# Side-chain swaps in a minibinder against a glucose/sorbosone dehydrogenase domain-containing protein

The target is a glucose/sorbosone dehydrogenase domain-containing protein from Hyphomicrobiales.

Target sequence: MRPLAGILGTAWLAFAAGCGTAEARAIRCLFTEPSAILIWRPAARSLTIEDPVTDYPNVRRETVRPVTARRLARGRIDLVAPDGRVLLQLTRDGRGSDGMSDRRYPYSAGNPREQNRDGGCFPVS

Starting binder: DEDEDEEDEDEQPLDQQAYQQLMQEFQQFMQQQLQNNAGAPAGANNRAFDQFMQRFRDGFSSYHYDMLYVFLFQEYRQALRRARQQ

A model of the two together, with the target as the first chain:
Amino acid sequence: MRPLAGILGTAWLAFAAGCGTAEARAIRCLFTEPSAILIWRPAARSLTIEDPVTDYPNVRRETVRPVTARRLARGRIDLVAPDGRVLLQLTRDGRGSDGMSDRRYPYSAGNPREQNRDGGCFPVS
Amino acid sequence: DEDEDEEDEDEQPLDQQAYQQLMQEFQQFMQQQLQNNAGAPAGANNRAFDQFMQRFRDGFSSYHYDMLYVFLFQEYRQALRRARQQ
Repeated sequence: MRPLAGILGTAWLAFAAGCGTAEARAIRCLFTEPSAILIWRPAARSLTIEDPVTDYPNVRRETVRPVTARRLARGRIDLVAPDGRVLLQLTRDGRGSDGMSDRRYPYSAGNPREQNRDGGCFPVS
Repeated sequence: DEDEDEEDEDEQPLDQQAYQQLMQEFQQFMQQQLQNNAGAPAGANNRAFDQFMQRFRDGFSSYHYDMLYVFLFQEYRQALRRARQQ
């Protein structure tokens, strides 16, 4: 039986089944008011929160590990801390905004810790 | 397996001379904007800030640039907001 099309289809399905290719890369989220950068590293199951609450480059950095990615309807992903709190909310809707520019980001995002519902996230490497 | 992410973000130190130059020019940019454009539409103010920051892009890693961008934008918005309340 020759599965060359099956191998190609399997590789395609593996990419499709691994729709988290962007999620396997680090995801950087930009927030304003208050300013913060959140970085989700899916392979490390970690979320780093960076707040320059004083003067840059003095940055308060906190890493939460592990975080659980809870996948919900309509492309929503919640990143949940070990204590059950939601730390970052992502939706892969192409509507992400940084509140600063006309750029759109692959993910719209919320930062519940700061009651900020309007962030934008993108893959980095 | 995680080296690529940590190295890009954590391993490049901030260029202190570039940072000090940026901060000095940012204060001048802010003063000029508050004097001349405090009442301008938000979109025009955002574009002015973006053009200002673009001049400094090459002085920083992408991580430091993003960090500086979001935090200086916050200072800029707060200053414009205060100027409009008078």

Every structure and effect described here comes from computational prediction, not measurement.

## V to I at position 70, Q to F at position 74

The I70/F74 variant is a drop, predicted to bind far worse than the starting binder. Both swaps lie in the binder's third helix, where V70 rests against target S35, I37 and M100 and hydrogen-bonds to S35 through its backbone, while Q74 bonds to the backbone of target E33. Phenylalanine cannot make that side-chain bond, but the variant has no reliable placement to reveal the cause.

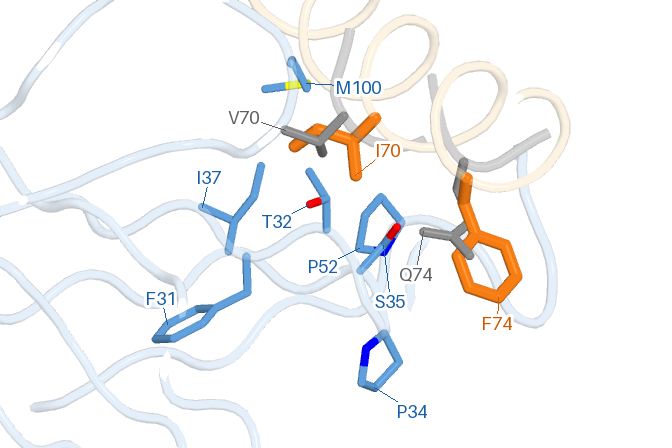
V to I at position 70 and Q to F at position 74, with old side chains gray, new ones orange and target residues, including S35, I37 and M100, blue. Only one of the repeated predictions is pictured each time, with dashes for its possible hydrogen bonds; the text follows the consensus of the predictions, so the two can differ.

## M to Q at position 67, F to Q at position 71

With these third-helix swaps, predicted recognition of the target is better, and the variant becomes the parent sequence. Binder M67 lies against target I37, E50, P52 and Y56; Q67 keeps I37 and Y56 and hydrogen-bonds to E50. Q71 retains F71's contact with target P52 and Y56 but leaves D51, and binder H64 gains packing against Y56. An amide plausibly suits acidic E50 better than methionine does, although neither swap is tested alone.

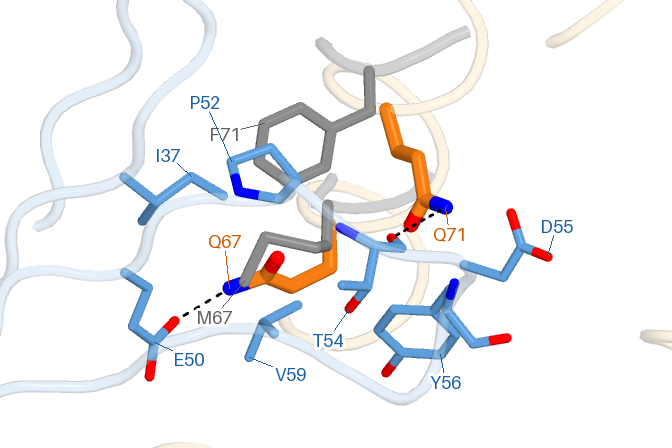
M to Q at position 67 and F to Q at position 71, with target I37, E50, P52 and Y56.

## Y to R at position 63, Q to D at position 71

Consider this third-helix pair, which is predicted to worsen binding greatly. In the parent sequence, binder Y63 packs against target E50 and hydrogen-bonds to E50 and R61, while Q71 touches target P52 and Y56. The variant cannot be placed with confidence. Arginine may be repelled by target R61, and aspartate may pack poorly against the rings.

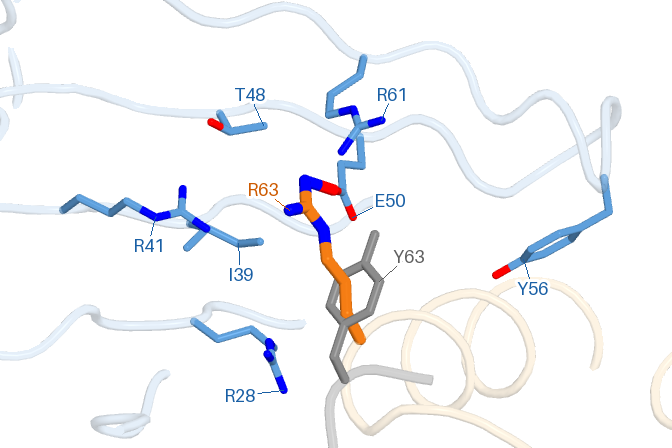
Y to R at position 63, with target R28, E50 and R61.

## Y to A at position 63, Q to R at position 74

This binder is expected to hold the target far more loosely than the parent sequence does. Alanine removes the ring and hydroxyl that engage target E50 and R61. Arginine replaces binder Q74, which by now hydrogen-bonds to target S35. No dependable complex emerges, so either loss could be responsible.

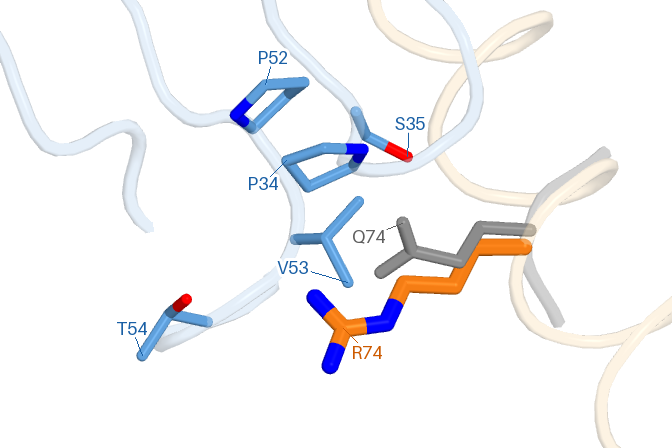
Q to R at position 74, with target S35, P52 and V53.

## D to Y at position 50, Q to Y at position 67

If these swaps are made, the binder is predicted to bind much worse. In the second helix, binder D50 only grazes target S101, whereas Y50 lies against S101 and R103. Binder Y67 adds target P52 and V59 and bonds to the backbones of D51 and V53, but loses Q67's bond to target E50. That loss may matter, since the added contacts bring no net benefit.

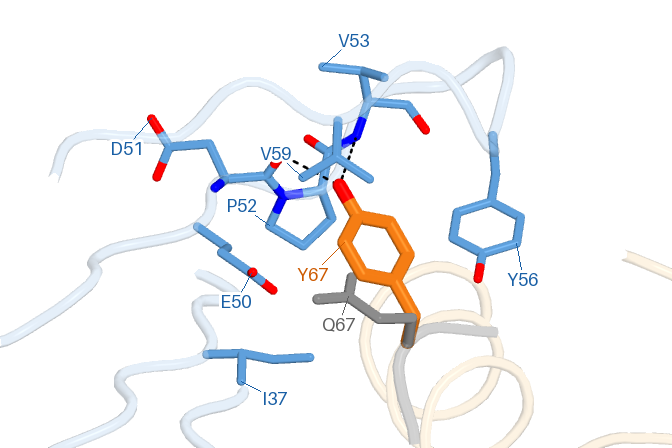
Q to Y at position 67, with target I37, E50, P52, Y56 and V59.

## S to T at position 62, R to I at position 77

Applied to the parent sequence, these third-helix swaps strongly disfavor predicted binding. Binder S62 hydrogen-bonds to target R28, and R77 forms a salt bridge with target E33. Threonine keeps a hydroxyl while isoleucine removes the charge, making the salt bridge the likelier problem, but the variant's position is too uncertain to tell.

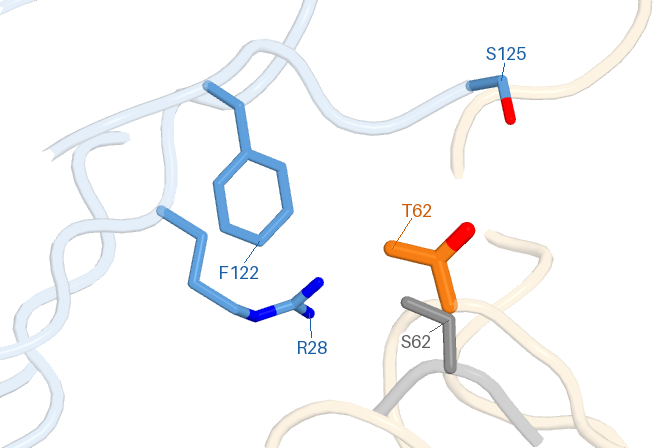
S to T at position 62, with target R28, F122 and S125.

## L to F at position 14, D to N at position 50

The F14/N50 variant is a drop, with weaker predicted binding. In the binder's N-terminal loop, F14 keeps L14's contact with target Y56 and adds P57. N50 sits more firmly against target S101 than D50 does and bonds to the M100 backbone. These contacts do not explain the decline, though neutralizing a charge near target R103 could contribute.

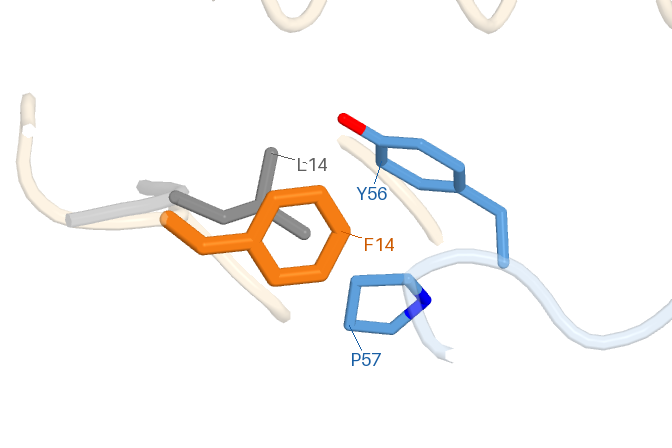
L to F at position 14, with target Y56 and P57.

## Y to W at position 63

In the W63 variant, predicted recognition is far poorer. Tryptophan still packs against and bonds to target E50, and it reaches V59, but tyrosine's bond to target R61 disappears. The binder shifts, and its Q71 leaves target P52. This isolated swap suggests that the site favors tyrosine's shape and its hydroxyl, which can both donate and accept hydrogen bonds.

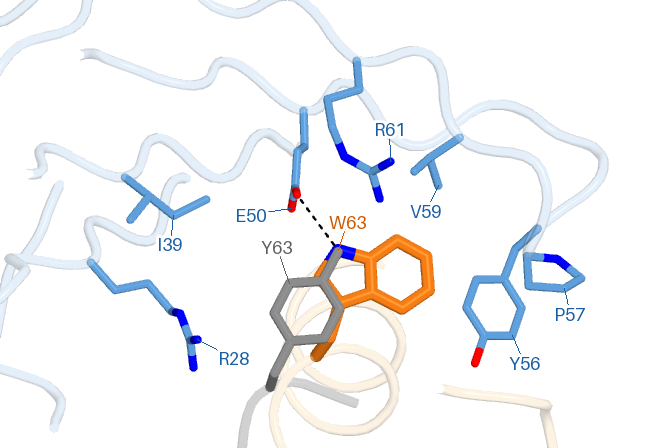
Y to W at position 63, with target E50, V59 and R61.

## D to Y at position 66, F to M at position 73

Consider these third-helix swaps, which sharply worsen computed binding. Binder D66 forms a salt bridge with target R28 and touches L30, while F73 covers target T32 and M100. The variant gives up both a complementary charge and a broad ring, and either might explain why it finds no convincing placement.

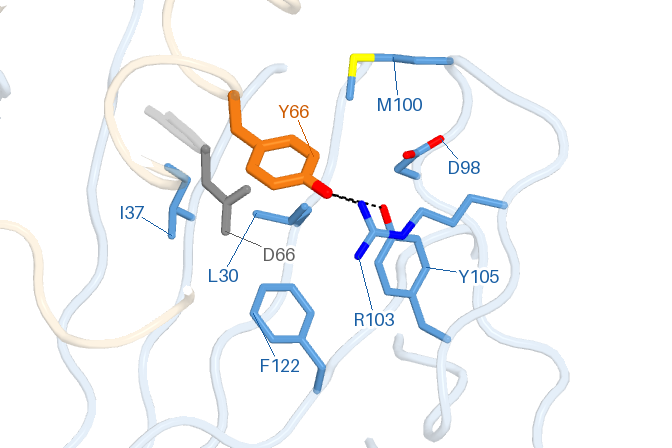
D to Y at position 66, with target L30, I37, M100 and R103.

## H to M at position 64, L to R at position 68

This binder is predicted to grip the target far more loosely. Both third-helix residues normally meet target Y56, H64 with a hydrogen bond and packing, L68 with nonpolar contact. Methionine is a poor hydrogen-bond partner and arginine brings charge beside the ring, but no trustworthy complex is available to test these explanations.

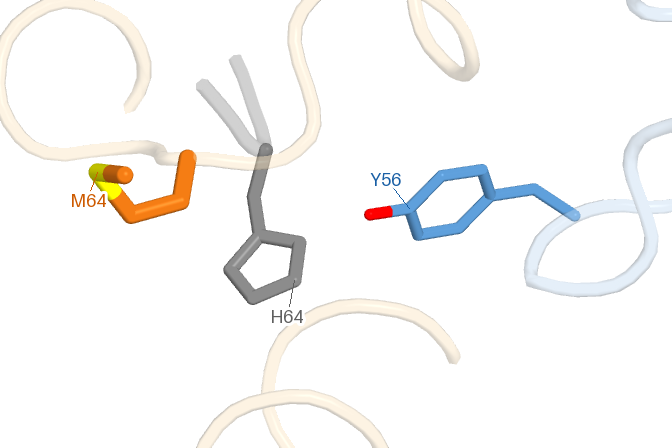
H to M at position 64, with the variant laid onto the earlier design's pose beside target Y56.

## L to Q at position 14, L to M at position 68

If both leucines are replaced, the binder is expected to bind far worse. Each touches target Y56 in the parent sequence; M68 still does, but Q14 has no stable partner. The binder moves, and its Q67 also leaves Y56. New bonds from binder D50 and Y69 to target R103 apparently cannot compensate for the thinner cover around that ring.

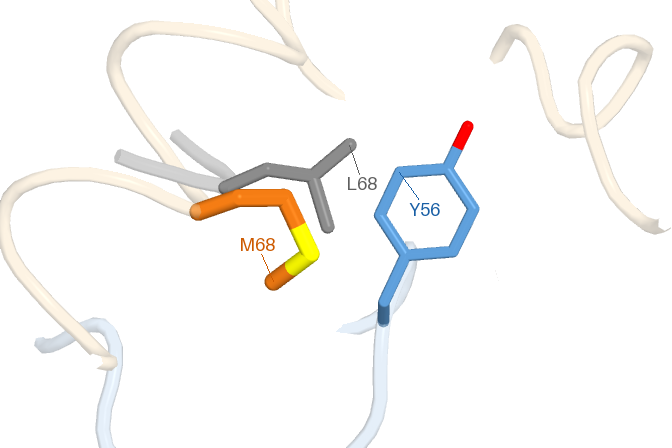
L to M at position 68, with target Y56.

## N to I at position 46, F to L at position 73

Applied to the parent sequence, this pair heavily disfavors modelled binding. Binder N46, in the second helix, touches target M100, and F73 touches T32 and M100. Both replacements are nonpolar, yet the binder's placement becomes unreliable. Shape may matter more than hydrophobicity around M100.

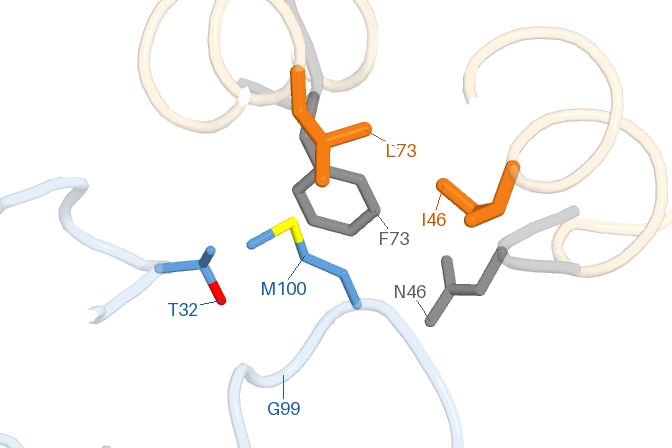
N to I at position 46 and F to L at position 73, with target T32, G99 and M100.

## Y to F at position 19, Y to W at position 69

The F19/W69 variant is a drop, computed to bind worse. In the binder's first helix, F19 still touches target Y56 but lacks the hydroxyl that bonds to its backbone. In the third helix, W69 meets target T32 and D98, whereas Y69 rests on M100. Either loss could outweigh the bonds gained from binder N46 to target M100 and from binder D50 to target R103.

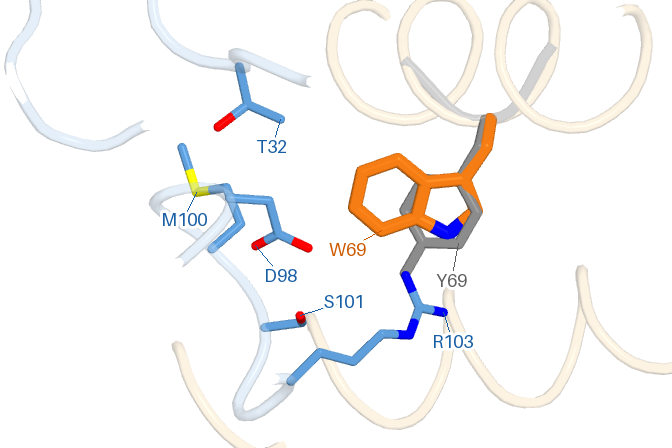
Y to W at position 69, with target T32, D98 and M100.

## Y to E at position 63, L to F at position 68

In the E63/F68 variant, predicted recognition is much poorer. Binder E63 pairs with target R28 in place of tyrosine's partners, E50 and R61, perhaps repelled by E50. F68 loses leucine's contact with target Y56, and as the binder shifts, its L14 and H64 leave Y56 too. The new salt bridge seems a poor trade for these anchors.

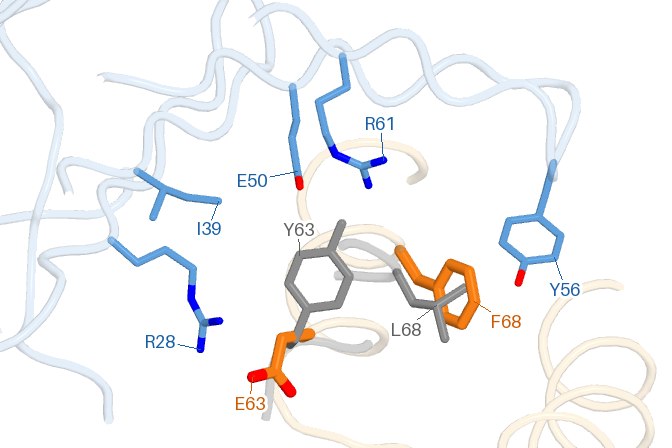
Y to E at position 63 and L to F at position 68, with target R28, E50, Y56 and R61.

## L to Y at position 14, E to D at position 75

Consider this pair, which is expected to weaken binding severely. Binder L14 touches target Y56, while E75, in the third helix, lies near the like-charged target D55. Tyrosine adds bulk, and aspartate keeps the negative charge on a shorter side chain. With no credible placement, the cause remains unresolved.

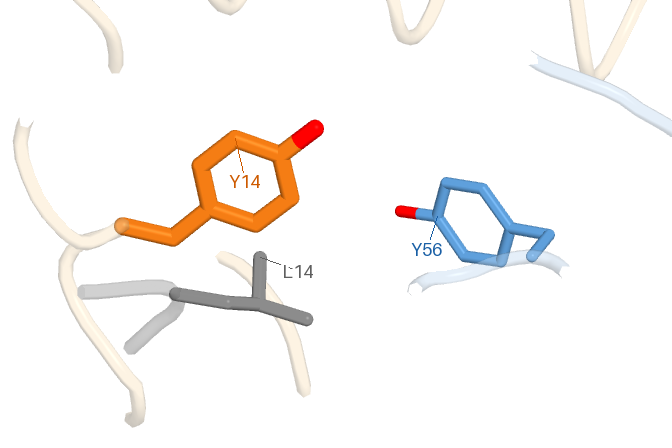
L to Y at position 14, with target Y56.

## Q to K at position 71

This binder is predicted to hold the target more tightly and becomes the parent sequence. Binder Q71 touches target P52 and Y56; K71 lies along V53 and Y56 and hydrogen-bonds to the V53 backbone. Binder Q67 and V70 gain target P52, and Q74 gains V53, while H64's packing on Y56, V70's bond to S35 and F73's contact with T32 lapse. Lysine's long chain and terminal amine appear to suit this loop, which also carries acidic D55.

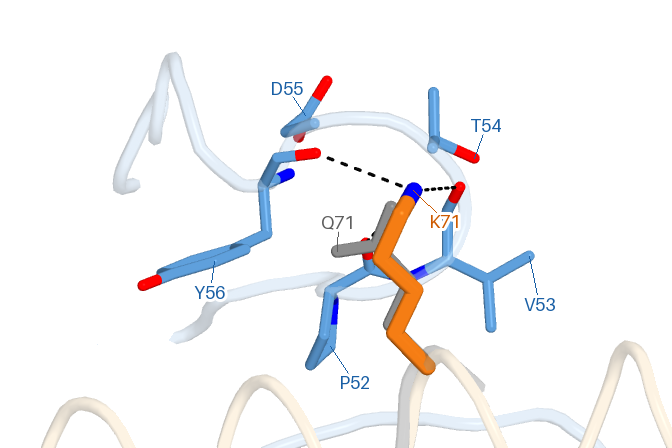
Q to K at position 71, with target P52, V53, D55 and Y56.

## V to I at position 70, Q to Y at position 74

If these swaps are made, the binder is predicted to bind better, and both are carried forward. Binder I70 keeps valine's contacts with target S35, I37, P52 and M100 and extends to L30, plausibly filling this mostly nonpolar patch more completely. Y74 touches target V53, as Q74 does. I70 also appears in the much poorer first step, so its effect may depend on the residue at 74 or the intervening swaps.

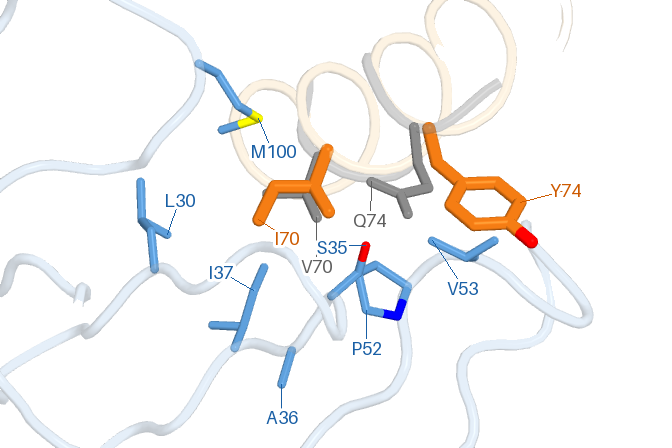
V to I at position 70 and Q to Y at position 74, with target L30, I37, P52, V53 and M100.

## D to E at position 10

Applied to the parent sequence, this swap is roughly neutral for predicted binding and is not kept. Binder D10, in the N-terminal loop, only brushes target R28 and R41, whereas the longer E10 forms a salt bridge with R41. An exposed ion pair on a loop probably adds little.

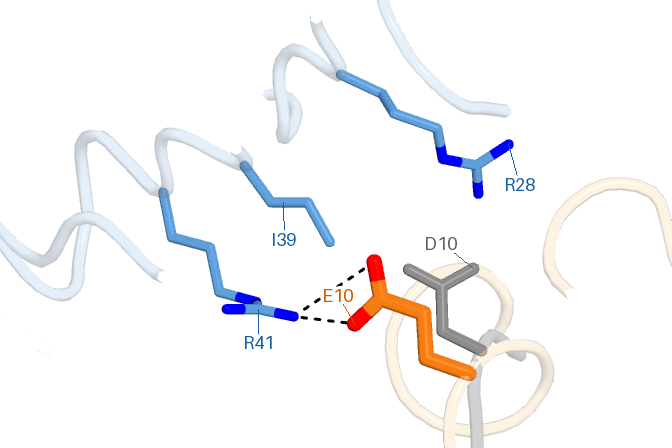
D to E at position 10, with target R28, I39 and R41.

## E to F at position 7

The F7 variant shows essentially no predicted gain or loss, and the parent sequence stays. Neither side chain at this binder loop position makes lasting contact with the target, which likely explains the indifference.

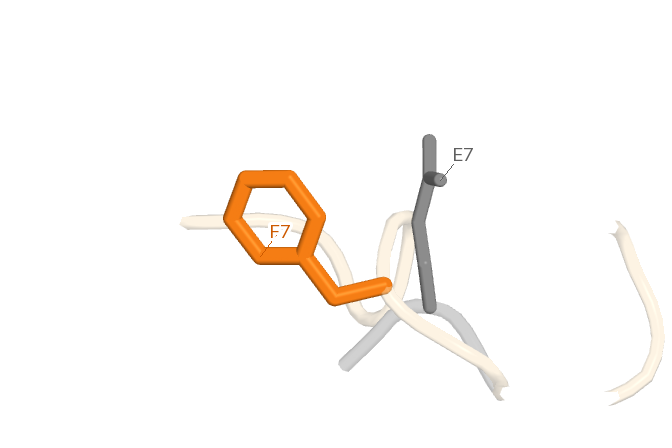
E to F at position 7, with no target residue close enough to be drawn.

## The resulting design

The best design carries Q67, I70, K71 and Y74. Its modelled interface is confident, and its predicted binding is far better than that of the starting binder.

Final binder: DEDEDEEDEDEQPLDQQAYQQLMQEFQQFMQQQLQNNAGAPAGANNRAFDQFMQRFRDGFSSYHYDQLYIKLFYEYRQALRRARQQ

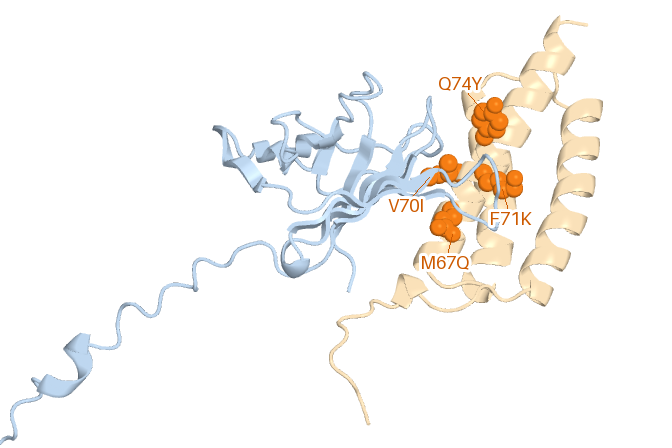
The whole final complex, with the target pale blue, the binder pale orange and side chains that differ from the start as orange spheres.

## What the predictions favor

The binder's third helix carries most of the interface. The predictions favor tyrosine at 63 for target E50 and R61, and lysine at 71 along target V53 and Y56, both supported by isolated swaps. Paired swaps support glutamine at 67 to bond to target E50, isoleucine at 70 for the patch around target L30, I37 and P52, and tyrosine at 74 against target V53.

Less directly, they favor keeping binder L14, Y19, H64 and L68 around target Y56, and binder N46, Y69 and F73 around target M100. Complementary charges complete the interface, with binder D66 facing target R28, binder D50 facing target R103, and binder R77 and R81 facing target E33.

The predictions argue against replacing binder Y63, uncovering target Y56, removing the charge at binder 66 or 77, or adding bulk merely to gain contacts. Swaps at binder positions 7 and 10 make little predicted difference.